Scientist: The target is a LexA repressor DNA-binding domain-containing protein from Chloroflexota.

Target sequence: MTTSMPRRMQPITRKVYIFVRDYIHDNRRSPTLREIGNACYISHTSVIRHLDKLEGMGWLEREPNMPRSMRLGDLAPDAD

Starting nanobody, numbered sequentially along its chain: QVQLQESGGGLVEAGGSLRLSCLGSGLIISDYGMGWFRQAPGKEREFVASINASGDRTNYADSVKGRFTISRDNAKNTVYLQMSSLKPEDTAVYYCAGTLRSFRTVWGQGTQVTVSS

Colleague: The structures and effects all come from prediction, with no binding measured.

Scientist: What do G33Q in CDR1 and N52I in CDR2 do?

Colleague: They are predicted to be very damaging, leaving no reliable binding pose. The binder's Gly33 lies beside the target's Asp74 and Leu75, and its Asn52 rests against Asp74. Glutamine may crowd that spot, or isoleucine may suit the charged neighbor poorly.

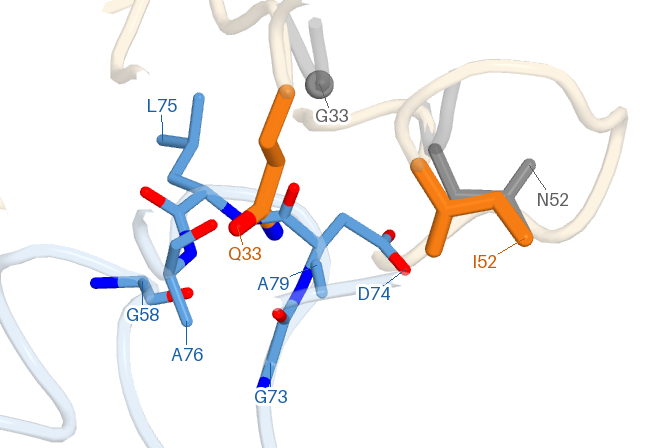
G33Q and N52I overlaid on the earlier pose near target Asp74 and Leu75, with old side chains gray, new ones orange and target residues blue. These views use one predicted model apiece and draw its polar contacts as dashes; the text counts only contacts that most of the models share.

Scientist: And L100F with R101I, in CDR3?

Colleague: The modelled interface deteriorates sharply, and placement becomes uncertain. Both original residues only graze the target's Pro77, so their contacts don't explain it.

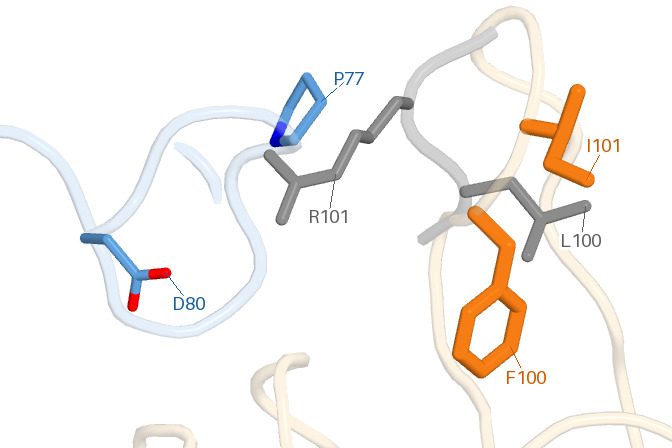
L100F and R101I overlaid on the earlier pose near target Pro77 and Asp80.

Scientist: What about R104E and T105I, further along CDR3?

Colleague: Predicted binding is improved, and this becomes the working design. Thr105 only brushed the target's Trp59, whereas Ile105 packs against Met57 and Trp59 and forms a backbone hydrogen bond with Arg7. Arg104 had no stable contact, while Glu104 lightly touches the target's Arg7 and Arg8. Better hydrophobic packing and complementary charge could both contribute.

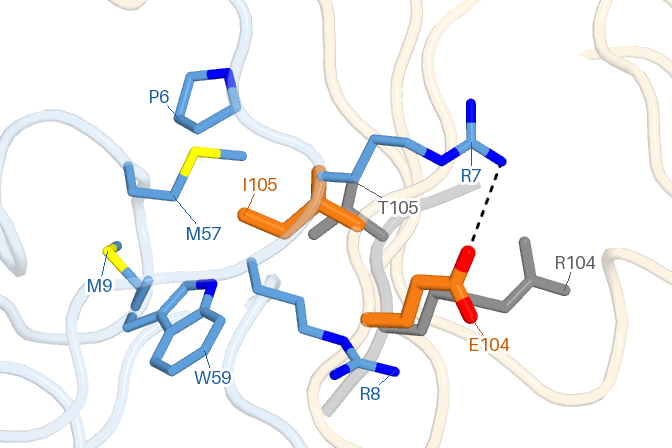
R104E and T105I with target Arg7, Arg8, Met57 and Trp59.

Scientist: How does R57H with F103K fare?

Colleague: It is disfavored by the calculation, and the pose shifts. The binder's Arg57 had a salt bridge to the target's Asp74, which histidine reduces to a hydrogen bond. Phe103 nestled against the target's Arg14, Tyr17, Ile18, Trp59 and Pro77. Lysine keeps only Pro77 and brings positive charge near Arg21. Either loss could matter.

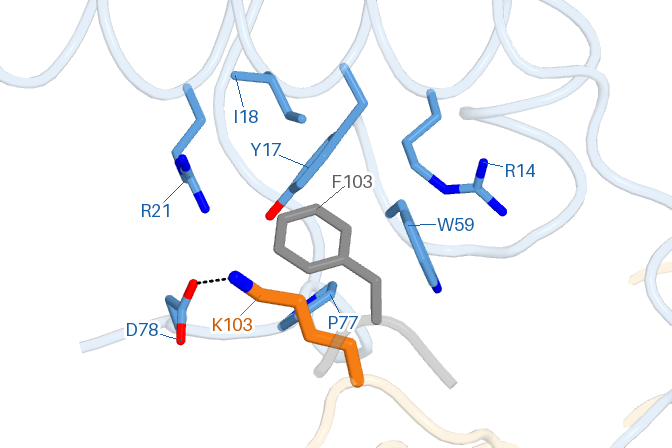
F103K with target Tyr17, Ile18, Arg21, Trp59 and Pro77.

Scientist: What happens with G33Y and, in CDR2, S54R?

Colleague: Predicted binding is greatly reduced, with no dependable pose. Ser54 had no consistent target contact, so I suspect tyrosine cannot fit where glycine sat beside the target's Asp74 and Leu75, though the pair can't prove that.

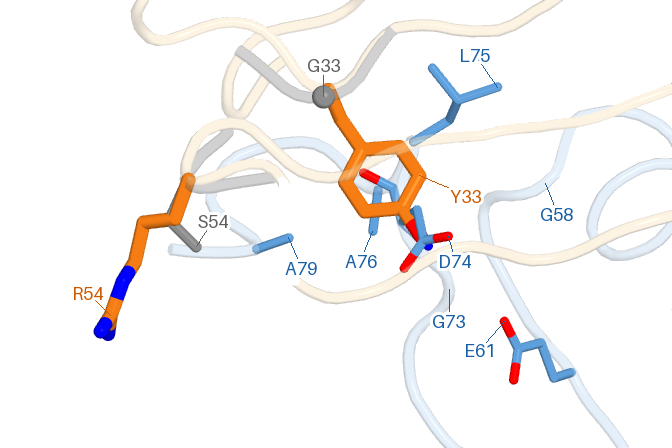
G33Y and S54R overlaid on the earlier pose near target Asp74 and Leu75.

Scientist: And S50A with R57I, both in CDR2?

Colleague: The calculation strongly disfavors them and cannot settle on a pose. The binder's Ser50 hydrogen-bonded to the target's Asp74, and Arg57 paired with its charge. Neither replacement can do those jobs, probably leaving the carboxylate short of partners.

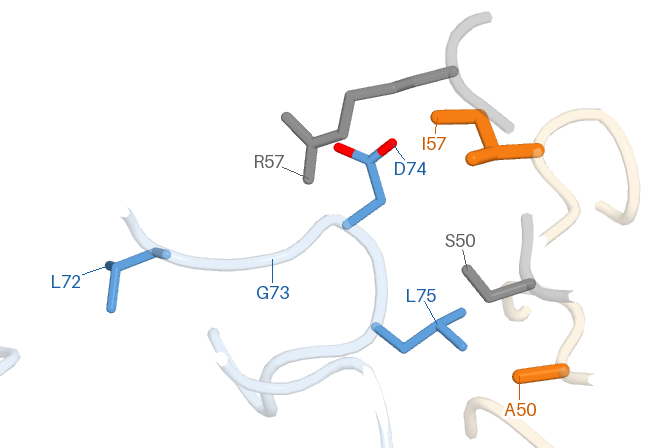
S50A and R57I with target Asp74 and Leu75.

Scientist: What do N52S and I105M do?

Colleague: The modelled interface improves, so both enter the working design. Met105 keeps the backbone bond and isoleucine's packing partners, and its longer, flexible side chain adds packing along the target's Pro6 through Met9. Ser52 touches Asp74 more lightly than asparagine did, and the binder's Asn59 loses hydrogen bonds to Glu61 and Asp74. Broader packing may outweigh that, but the credit can't be divided.

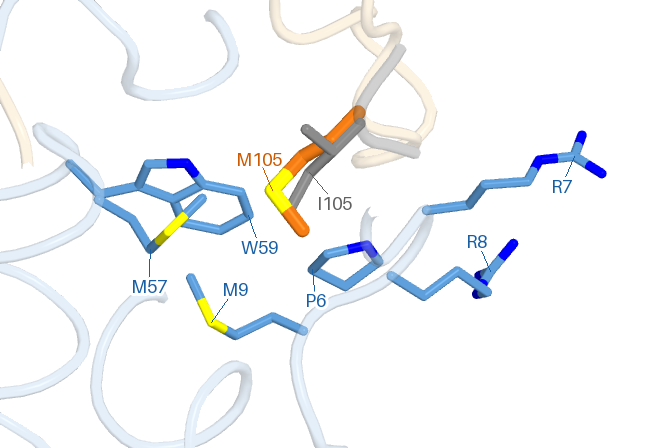
I105M with target Pro6 through Met9, Met57 and Trp59.

Scientist: How about S52N with R101F?

Colleague: That variant is predicted to be severely damaging. Asn52 regains its packing on the target's Asp74, but Arg101's salt bridge to Asp80, present in this model of the working design, disappears. Phenylalanine merely skims Pro77 and Asp78, and the binder's Met105 loses some packing. Since earlier designs accommodated Asn52, R101F is the likelier cause.

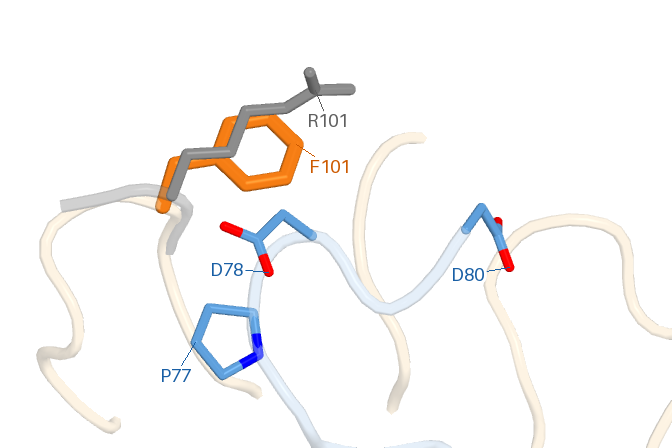
R101F with target Pro77, Asp78 and Asp80.

Scientist: And D31G in CDR1 with G98S in CDR3?

Colleague: They are predicted to be advantageous and join the working design. The contacts don't say why: position 31 has no lasting target contact either way, and Ser98 grazes the target's Leu75 just as glycine did.

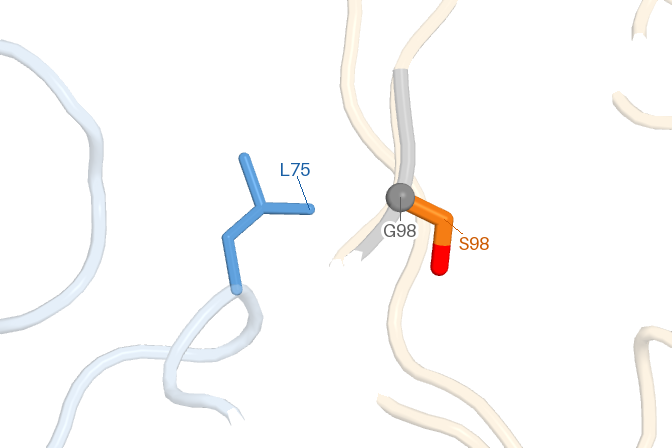
G98S beside target Leu75.

Scientist: What comes of S52M with T99S?

Colleague: Predicted binding is sharply reduced. In CDR3, Ser99 keeps threonine's hydrogen bonds to the target's Trp59 and Leu75 backbone, along with its packing. Met52 presses more closely on Asp74 than serine did, while the binder loses some contacts with the target's Met5 and Pro6. The bulkier residue may tilt the binder, but that is only an inference.

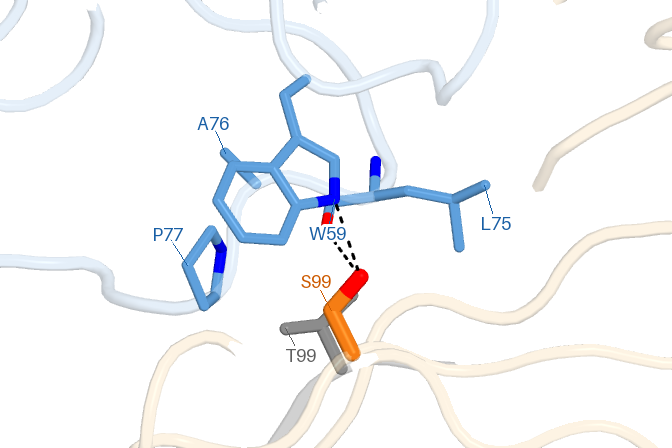
T99S with target Trp59, Leu75 and Pro77.

Scientist: What about S50N and R101M?

Colleague: The modelled interface deteriorates badly, with no trustworthy pose. Asparagine may be too large to reproduce Ser50's hydrogen bond to the target's Asp74. Arg101 only brushes Pro77 here, but methionine removes its positive charge from near the target's acidic tail.

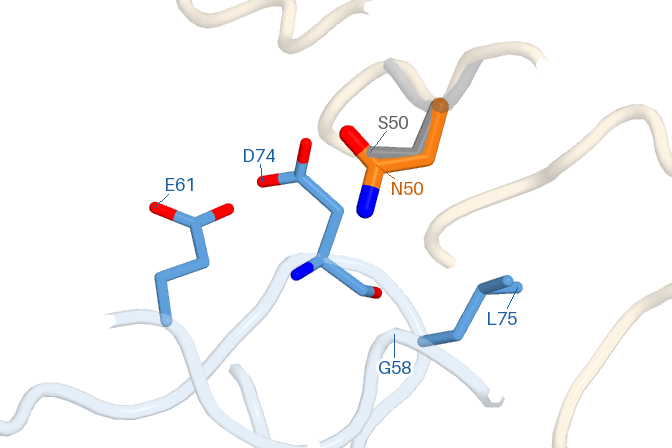
S50N overlaid on the earlier pose near target Asp74 and Leu75.

Scientist: And G33R with S98I?

Colleague: They are heavily disfavored by the calculation, which finds no convincing pose. Both original residues lie at the edge of the target's Leu75. Arginine could in principle pair with nearby Asp74, but there may be no room for it, and isoleucine adds further bulk.

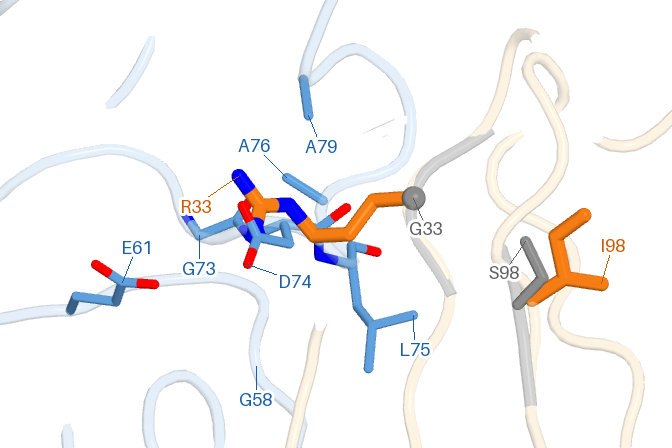
G33R and S98I overlaid on the earlier pose near target Asp74 and Leu75.

Scientist: How do S98M and F103W fare?

Colleague: They are predicted to be tolerated, and the working design stays as it is. Trp103 covers the same target residues as phenylalanine, suggesting that either aromatic ring suits this patch. Met98 still only grazes the target's Leu75, and some framework packing on Met5 and Pro6 is lost.

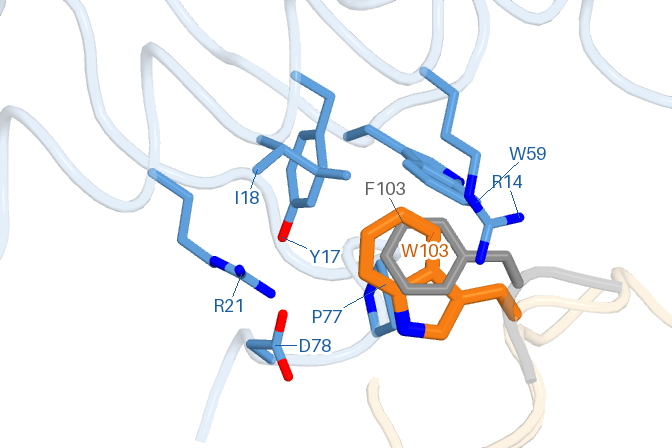
F103W with target Arg14, Tyr17, Ile18, Trp59 and Pro77.

Scientist: What do G35D in CDR1 and S102R in CDR3 do?

Colleague: Predicted binding is drastically reduced, and no clear pose emerges. Gly35 sat by the target's Leu75, an unwelcoming neighbor for aspartate. Ser102 hydrogen-bonded through its backbone to the target's Arg8, which might repel an arginine. Either could be responsible.

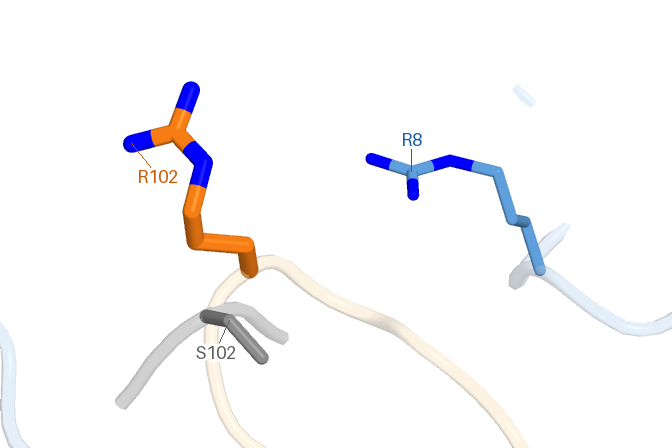
S102R near target Arg8.

Scientist: And T99W with E104N?

Colleague: The pair is predicted to be highly damaging, with no credible placement. Thr99 fitted against the target's Trp59 and Pro77, hydrogen-bonding to Trp59 and the Leu75 backbone. Tryptophan lacks the hydroxyl and is probably too large. Neutral asparagine also forfeits the salt bridge that Glu104 now makes with the target's Arg7.

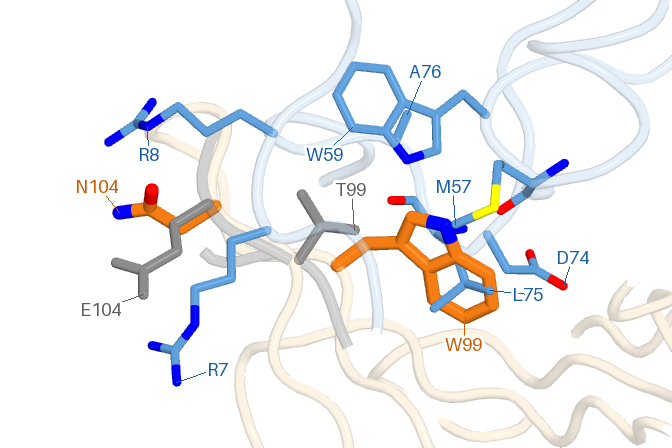
T99W and E104N overlaid on the earlier pose near target Arg7, Trp59 and Leu75.

Scientist: What about S98V with M105I?

Colleague: Predicted binding is essentially unchanged, so the working design stands. Val98 brushes the target's Leu75 as serine did. Ile105 gives up packing on Pro6, Arg8 and Met9 but touches Met57, and keeps Trp59 and the backbone bond to Arg7. Methionine's extra reach therefore seems dispensable, at least alongside Val98.

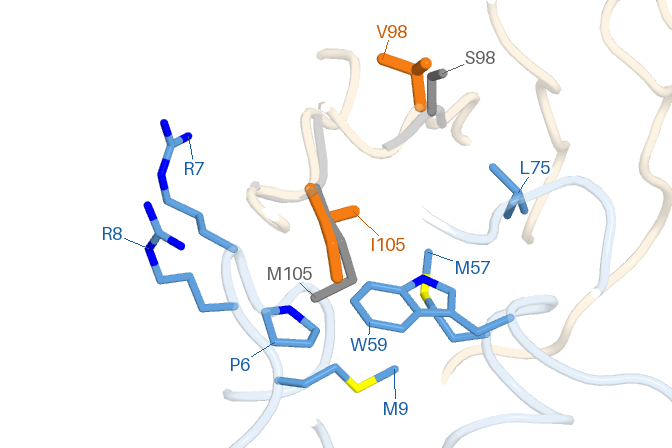
S98V and M105I with target Pro6 through Met9, Met57, Trp59 and Leu75.

Scientist: Which design is best overall?

Colleague: The one carrying D31G, N52S, G98S, R104E and T105M. Its predicted binding is greatly improved over the start, and its interface is modelled with confidence.

Final sequence: QVQLQESGGGLVEAGGSLRLSCLGSGLIISGYGMGWFRQAPGKEREFVASISASGDRTNYADSVKGRFTISRDNAKNTVYLQMSSLKPEDTAVYYCASTLRSFEMVWGQGTQVTVSS

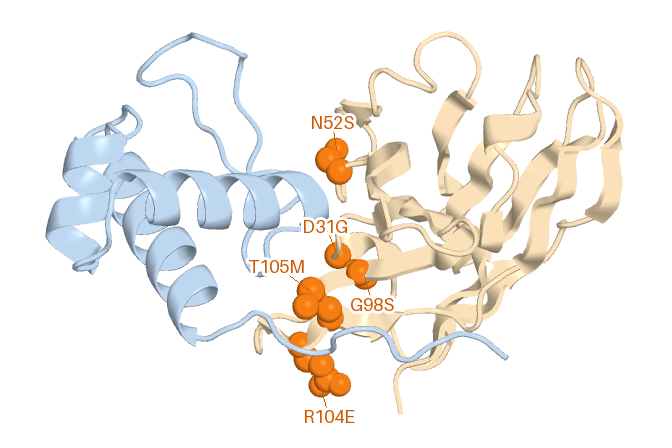
The final complex, with the target pale blue, the binder pale orange and side chains that differ from the start as orange spheres.

Scientist: So what does this target want from a binder?

Colleague: The predictions favor hydrophobic packing around the target's Trp59: an aromatic ring at binder position 103, methionine or isoleucine at 105, and threonine at 99, which also hydrogen-bonds there. On either side they favor polar partners, with Ser50 and Arg57 for the target's Asp74 and Glu104 for its Arg7. The binder's framework completes the surface, with Phe37 on the target's Met57 and Leu75, and Arg45, Tyr95 and Trp107 against the Met5 and Pro6 segment.

They also favor keeping the binder's Gly33, Gly35, Arg101 and Ser102, and a small polar residue at 52, while 98 is more permissive. The changes to avoid appear to be bulk at 33 or 99, hydrophobic replacements at 52 or 101, positive charge at 102 or 103, and loss of Asp74's partners. Because the mutations come in pairs, each single-position preference remains an inference.